# Mutations in a minibinder against Picrophilus torridus isochorismatase

Target, isochorismatase from Picrophilus torridus: MRYPGVEKSIIIFINNDMEFFNNIFSKMEIIMALDYINHFVEKYKIPVISTRRPINYSTSNPELMEFKMEVDKRRLMGKVPESPMDKKFADDFTLKRLTGDDYSVFKEDIFYKTNLDKIIKEQNKIDLLLCGFFTDTDVFISAVSAYIKEFNVYIISDATSTYSERLYFQSLEMLSYFGTVIDTRDMEKYF

Starting minibinder: MDDDLYDAYDEFFDAMYEAYRSGDRDAFLRFAELFAEFYNAESGEDARAAVRLFRRVKRRSRR

Predicted structure:
Amino acid sequence: MRYPGVEKSIIIFINNDMEFFNNIFSKMEIIMALDYINHFVEKYKIPVISTRRPINYSTSNPELMEFKMEVDKRRLMGKVPESPMDKKFADDFTLKRLTGDDYSVFKEDIFYKTNLDKIIKEQNKIDLLLCGFFTDTDVFISAVSAYIKEFNVYIISDATSTYSERLYFQSLEMLSYFGTVIDTRDMEKYF
Amino acid sequence: MDDDLYDAYDEFFDAMYEAYRSGDRDAFLRFAELFAEFYNAESGEDARAAVRLFRRVKRRSRR
Repeated sequence: MRYPGVEKSIIIFINNDMEFFNNIFSKMEIIMALDYINHFVEKYKIPVISTRRPINYSTSNPELMEFKMEVDKRRLMGKVPESPMDKKFADDFTLKRLTGDDYSVFKEDIFYKTNLDKIIKEQNKIDLLLCGFFTDTDVFISAVSAYIKEFNVYIISDATSTYSERLYFQSLEMLSYFGTVIDTRDMEKYF
Repeated sequence: MDDDLYDAYDEFFDAMYEAYRSGDRDAFLRFAELFAEFYNAESGEDARAAVRLFRRVKRRSRR
């Protein structure tokens, strides 16, 4: 297993937003991972980028919009029932969400028509530690784009989530073909 | 047909997962690239073009 180099690493939290967090199956796991990542960021001074897009798309193409809305509806059908802990997890997410440079992006692919790849390369960063939402769309597609752009791709598995456990695990398995899947506790072992 | 785009996510996801499970790395990466192109489309016309290309590539990978 290859681990990211501290000096060449940047963390990207995709869709660092309550609207996205509210839709995931693994809220507690995300909160626990954020504690650990905040520790790494403070200790090693690893730069953090947050990205955000509207969860509801705006486009001049109604057919494309209708497709994306339909995909989200189906993915929401697998959403776990509301829990008494959800309010606490939402408060915890607000308190513990990563802070860093914020970038508005246009698509699930954070690199599509943005300057993010240039910004990252100008900082001499090549090891991209991807986390955030949603594992099977935004994170997956952005990882594909990063791989094509010749970045070293790492997925922080306990810091990403989506609507359902099935999509999450299947996405992570596939991500191992072009990136390295790591856990926040494993990161501590090698820093 | 109108459902060409509605079913596309499932077709891409299933094709990528099948390629992954069979160990066909080249097919997987090509499907993943086309999946990203599909999501980056700015029109239905461009999205349909990505789906057509994906289906052609999928047919060739099975031969």

All structures and binding effects described here were predicted by computation, and none was measured.

## Asp2Asn/Glu42Trp/Ala47Ile

The binder's loop residue Glu42 hydrogen-bonded to target Tyr112 and formed a salt bridge with Lys113, while Asp2 and Ala47 had no stable contacts. The calculation strongly disfavored this design. Trp42 traded those polar interactions for packing on target Lys107, Ile47 reached Leu64, and Asn2 stayed free. A bulky ring may suit this charged patch poorly, although crowding by Ile47 could equally be responsible.

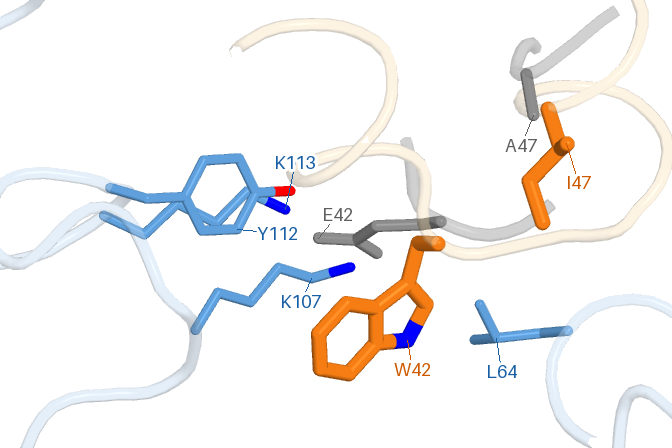
Glu42Trp and Ala47Ile near target Leu64, Lys107, Tyr112 and Lys113, with old side chains gray, new ones orange and target residues blue. In every panel, a dashed line is a polar contact in that particular model; some don't hold up in repeat predictions, and the text doesn't count them.

## Tyr6Glu/Tyr39Phe

Binder Tyr6, in a loop, hydrogen-bonded to target Glu66 and leaned on Phe67. Tyr39, in helix 2, packed against target Glu108 and Ile141 and made a backbone hydrogen bond to Lys68. The pair gave a predicted gain and became the running best. Phe39 kept those contacts and added target Val71 and Thr137, whereas Glu6 only grazed Glu70 and Lys73. Removing the hydroxyl may have let the ring settle into a partly nonpolar site, but neither mutation was tested alone.

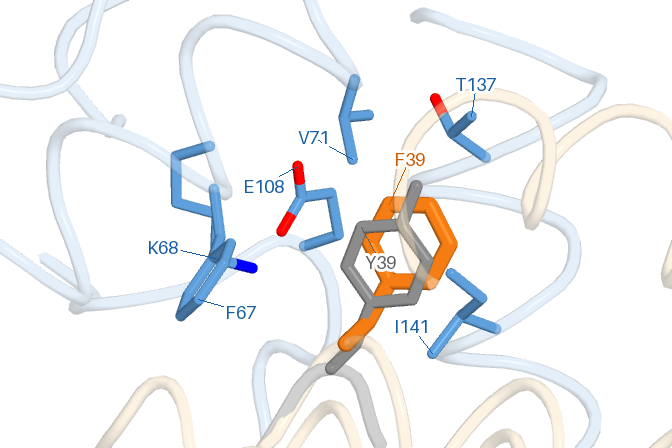
Tyr39Phe among target Lys68, Val71, Glu108, Thr137 and Ile141.

## Tyr9Arg/Asn40Asp

In helix 1, binder Tyr9 hydrogen-bonded to target Asp136 and rested on Thr137. Asn40, at the end of helix 2, hydrogen-bonded to target Asp109 and Tyr112. The result was a large predicted loss. Those hydrogen bonds disappeared, and each new side chain sat near a like charge: Arg9 by target Arg75, and Asp40 by target Asp109. Repulsion at either site probably outweighed Asp40's new backbone bond to target Lys107.

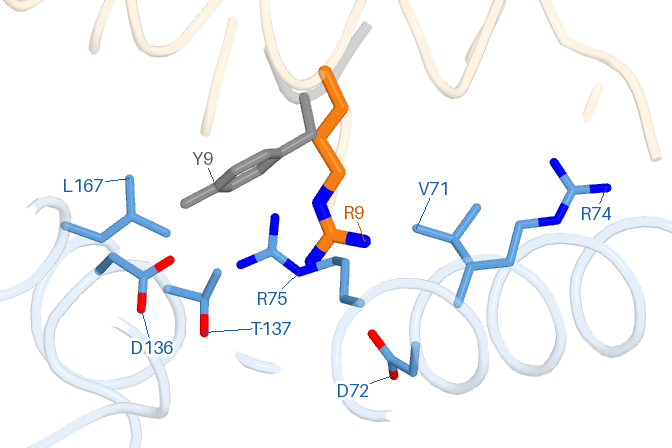
Tyr9Arg near target Val71, Arg75, Asp136 and Thr137.

## Phe13Trp/Met16Trp/Phe39His

On binder helix 1, Phe13 lay against target Leu167, Gln170 and Met174, and Met16 against Phe140. Phe39 occupied the site between target Val71 and Ile141. This design was far inferior by the score. Both tryptophans made extra contacts, but His39 lost target Val71 and Thr137, and binder Phe28 came off target Phe140. The larger rings may have displaced neighboring side chains, or histidine may have been too polar for its site.

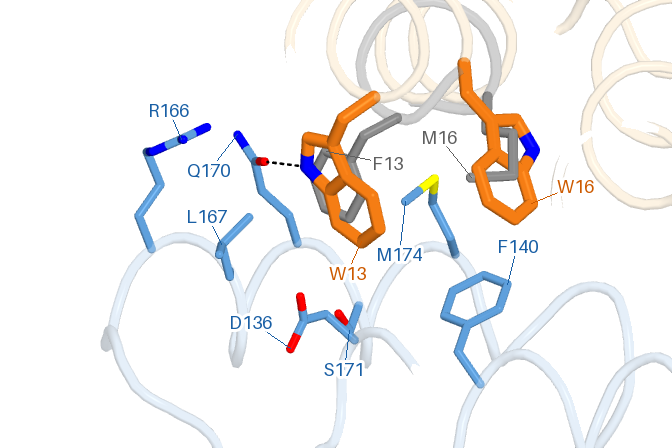
Phe13Trp and Met16Trp beside target Phe140, Leu167, Gln170 and Met174.

## Glu42Gln/Ser43Asn

Binder Glu42 held target Tyr112 and Lys113 and now also made a backbone hydrogen bond to Asn61. Its loop neighbor Ser43 brushed target Asn61, Glu63 and Phe67. The calculation found no appreciable difference, and the running best stood. Both new amides touched the target only lightly. The salt bridge therefore seemed dispensable, though new packing by binder Leu5 on target Glu63 and Phe39 on Phe67 may have compensated.

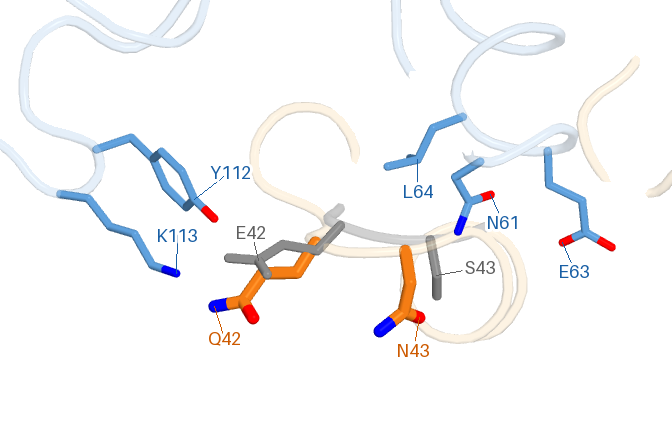
Glu42Gln and Ser43Asn near target Asn61, Leu64, Tyr112 and Lys113.

## Leu5Gln/Phe13Leu

The binder's loop residue Leu5 packed on target Phe67, and Phe13 covered Leu167, Gln170 and Met174. The mutations were computed to be highly unfavorable. Gln5 made no lasting contact, and Leu13 scarcely reached target Met174. Binder Tyr9 also lost its bond to target Asp136, and Phe28 left Phe140. The loss of nonpolar cover at position 5, or a poor fit of branched leucine at 13, may have unsettled the wider interface.

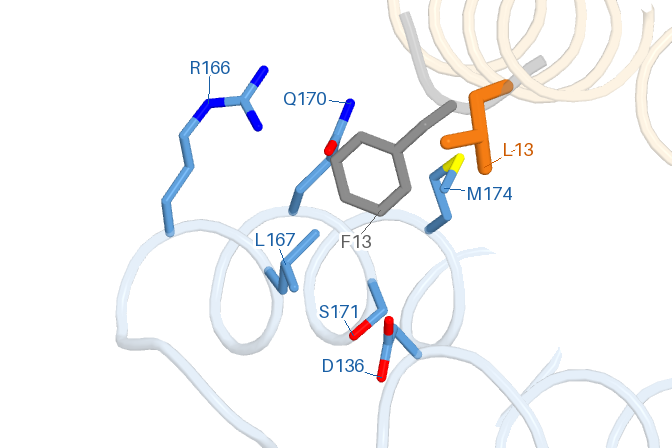
Phe13Leu facing target Leu167, Gln170 and Met174.

## Arg25Leu/Phe35Met

In binder helix 2, Arg25 lay on target Tyr177 and hydrogen-bonded to its backbone, while Phe35 packed against Phe140 and Ile141. This design was level with the running best by the score and was not kept. Leu25 still touched target Tyr177, and Met35 retained both of phenylalanine's partners. Nonpolar contact apparently mattered more here than the hydrogen bond or the aromatic ring.

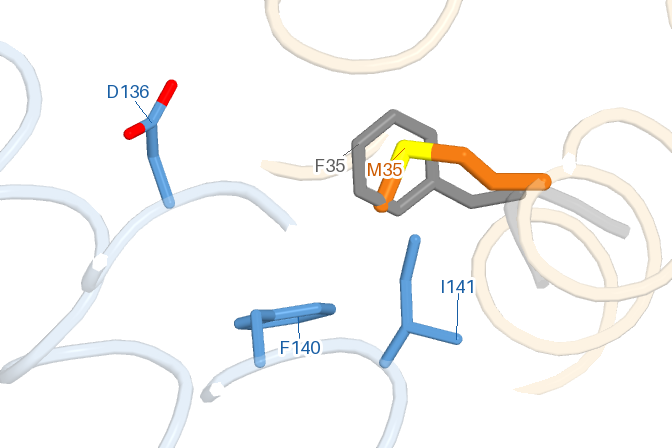
Phe35Met against target Phe140 and Ile141.

## Asn40Thr/Glu42Leu/Ala47Ile

Binder Asn40 and Glu42 together formed polar links to target Asp109, Tyr112 and Lys113, while Ala47, in helix 3, had no steady partner. A large predicted loss followed. Thr40 kept only packing on target Tyr112, Leu42 barely met Leu64, and Ile47 pressed on Leu64 and Phe67. Binder Phe28 again left target Phe140. Stripping the polar network was a plausible cause, but so was Ile47, which had also appeared in the disfavored Glu42Trp design.

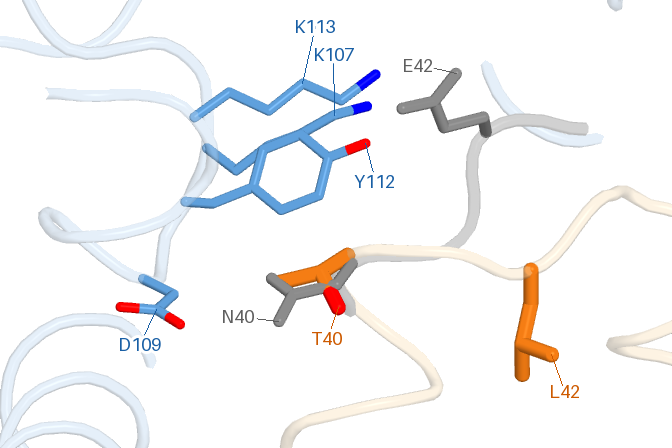
Asn40Thr and Glu42Leu near target Lys107, Asp109, Tyr112 and Lys113.

## Glu6Tyr/Tyr20His

Binder Glu6 skimmed target Glu70 and Lys73. Tyr20, in helix 1, packed on target Glu173, Met174 and Tyr177, with a backbone hydrogen bond to the last. The mutations were computed to be neutral and were not carried forward. Tyr6 settled on target Glu70, and His20 kept the packing without the bond. Since restoring Tyr6 had no evident cost, the earlier gain more likely came from Phe39, unless His20 masked an effect.

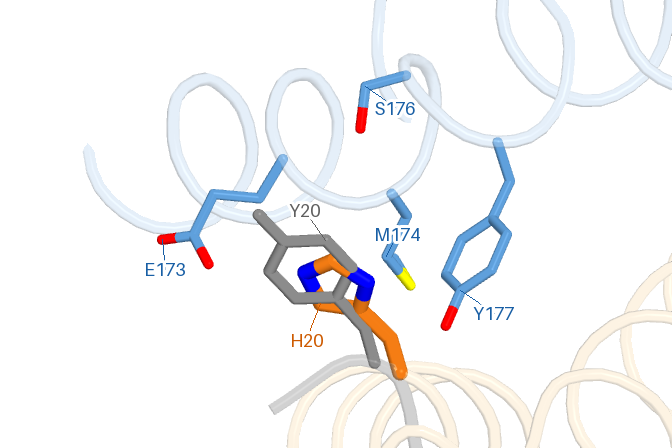
Tyr20His beside target Glu173, Met174 and Tyr177.

## Tyr20Phe/Phe38Leu/Glu42Asp

Binder Tyr20 rested on target Glu173, Met174 and Tyr177, and Glu42 engaged Asn61, Tyr112 and Lys113. Phe38, in helix 2, had no stable contact in the running best. The calculation favored this design, which became the new running best.

Asp42 kept the bond to target Tyr112 and formed salt bridges with both Lys107 and Lys113. Leu38 packed on target Phe67, as did Phe39. Phe20 gave up target Tyr177, while binder Arg21 gained a salt bridge with Glu173. The shorter acid may have sat better between the lysines, and leucine may have fitted better beside Phe67, but their contributions could not be separated.

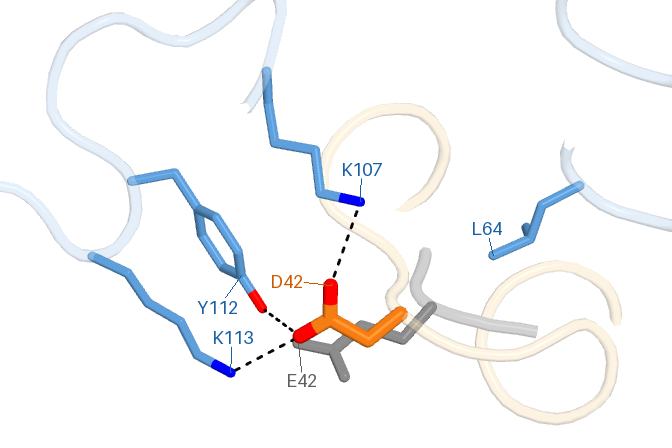
Glu42Asp among target Lys107, Tyr112 and Lys113.

## Phe13Met/Leu29Arg

Binder Phe13 still packed on target Leu167, Gln170 and Met174, and Leu29, in helix 2, touched Tyr177 and Phe178. There was neither a predicted gain nor a loss, so the running best remained. Met13 made only glancing contacts, and Arg29 kept target Tyr177 alone. Flexible methionine may be accommodated more easily than leucine or tryptophan, although the contacts did not explain why thinner packing cost nothing.

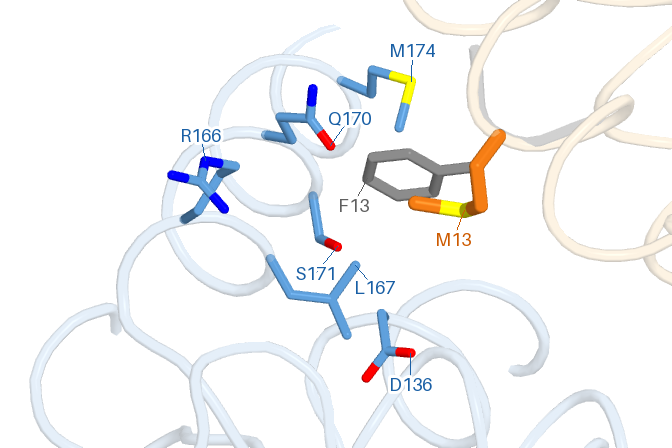
Phe13Met near target Asp136, Leu167, Ser171 and Met174.

## Phe13Met/Ala32Val

The replacement of binder Phe13, on its patch around target Met174, was paired with a mutation of Ala32, which faced Phe140 and Phe178 from helix 2. The calculation did not distinguish this design from the running best, which was retained. Met13 again touched lightly. Val32 added target Val144, but binder Glu33 lost Ile148 and Phe39 lost Thr137, so the extra bulk may simply have redistributed the packing.

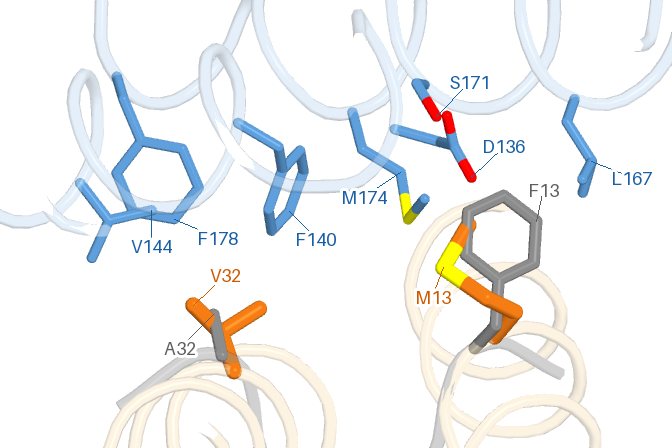
Phe13Met and Ala32Val near target Phe140, Val144, Leu167, Met174 and Phe178.

## Asp7Gly/Phe13Met

The binder's loop residue Asp7 formed a salt bridge with target Arg74 but also lay near Glu70, and Phe13 contacted Leu167, Gln170 and Met174. By the score this was a tie, leaving the running best in place. Gly7 made a backbone hydrogen bond to target Glu70, and Met13 packed on Met174. Removing an attraction and a repulsion together may have balanced out.

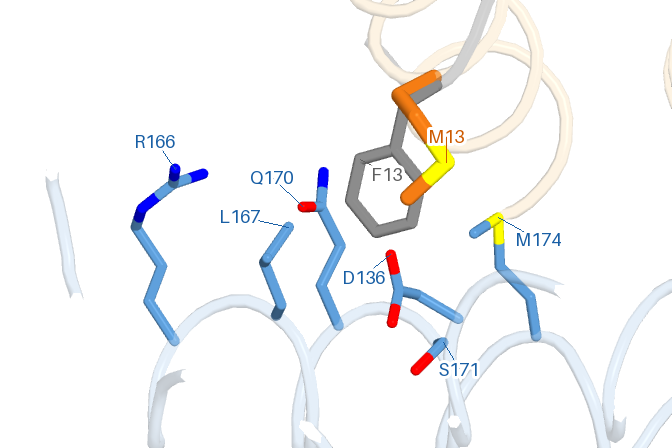
Phe13Met opposite target Leu167, Gln170 and Met174.

## Phe13Met/Leu29Arg/Phe31Tyr

Binder Phe13 lay on the patch around target Met174 and Leu29 on Tyr177 and Phe178, while Phe31, in helix 2, had no steady target contact. The computed effect was negligible, and the mutations were dropped. Met13 made faint contacts, and neither Arg29 nor Tyr31 engaged the target. This suggested that position 29 contributed little despite its aromatic partners.

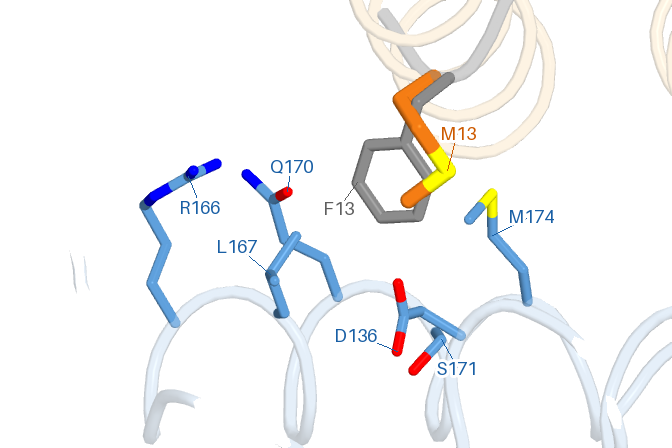
Phe13Met near target Asp136, Leu167 and Met174.

## Asp7Glu/Asp14Tyr

Binder Asp7 sat between target Glu70 and Arg74, and Asp14, in helix 1, grazed Arg166. The design was neither favored nor disfavored by the calculation, and it was not adopted. Glu7 kept the salt bridge and packed on target Arg74, with no close approach to Glu70, while Tyr14 found no partner. Both positions probably lay too near the edge of the interface to matter much.

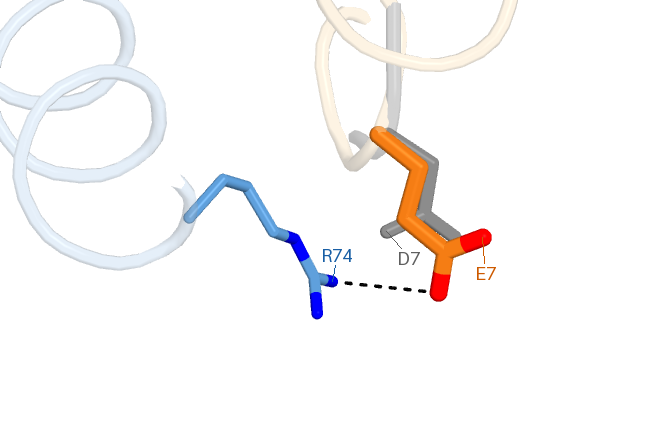
Asp7Glu beside target Arg74.

## The final design and what the target wants

The overall best carried Tyr6Glu/Tyr20Phe/Phe38Leu/Tyr39Phe/Glu42Asp. It was superior to the start by the score, and its interface was predicted with confidence.

Final sequence: MDDDLEDAYDEFFDAMYEAFRSGDRDAFLRFAELFAELFNADSGEDARAAVRLFRRVKRRSRR

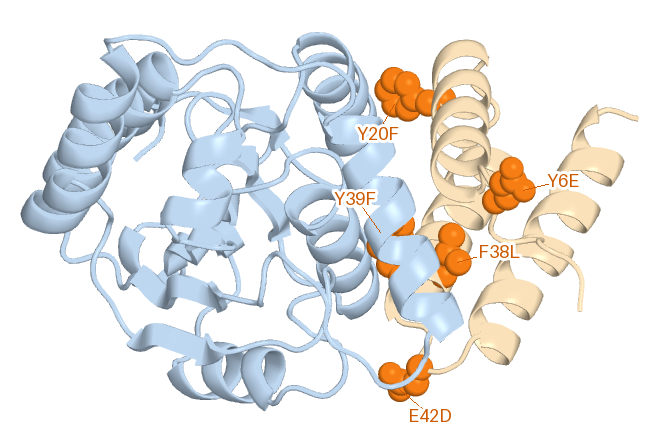
The final complex, with the target pale blue, the binder pale orange and side chains that differ from the start as orange spheres.

The predictions favored a nonpolar core, with binder Phe13, Met16, Tyr17, Phe20, Phe28, Ala32 and Phe35 covering the surface around target Phe140, Ile141, Met174 and Phe178. Phe28 lost target Phe140 in several strongly disfavored designs, so that contact appeared worth preserving. Methionine was tolerated at 13 and 35, and valine at 32. At a second patch, the favored arrangement placed binder Leu5, Leu38 and Phe39 against target Phe67, with Phe39 reaching Val71 and Ile141.

The polar sites appeared to need matched partners: binder Tyr9 for target Asp136, a neutral amide at 40 for Asp109, and aspartate at 42 for Lys107 and Lys113. Binder positions 6, 7, 14, 25, 29 and 31 accepted substitutions with little computed effect.

The calculations argued against like charges at 9 and 40, threonine at 40, and large nonpolar residues at 42 or 47. Designs with tryptophan at 13 and 16, leucine at 13, glutamine at 5 or histidine at 39 were also disfavored. These mutations were all made in combinations, so the case against any single one remains an inference.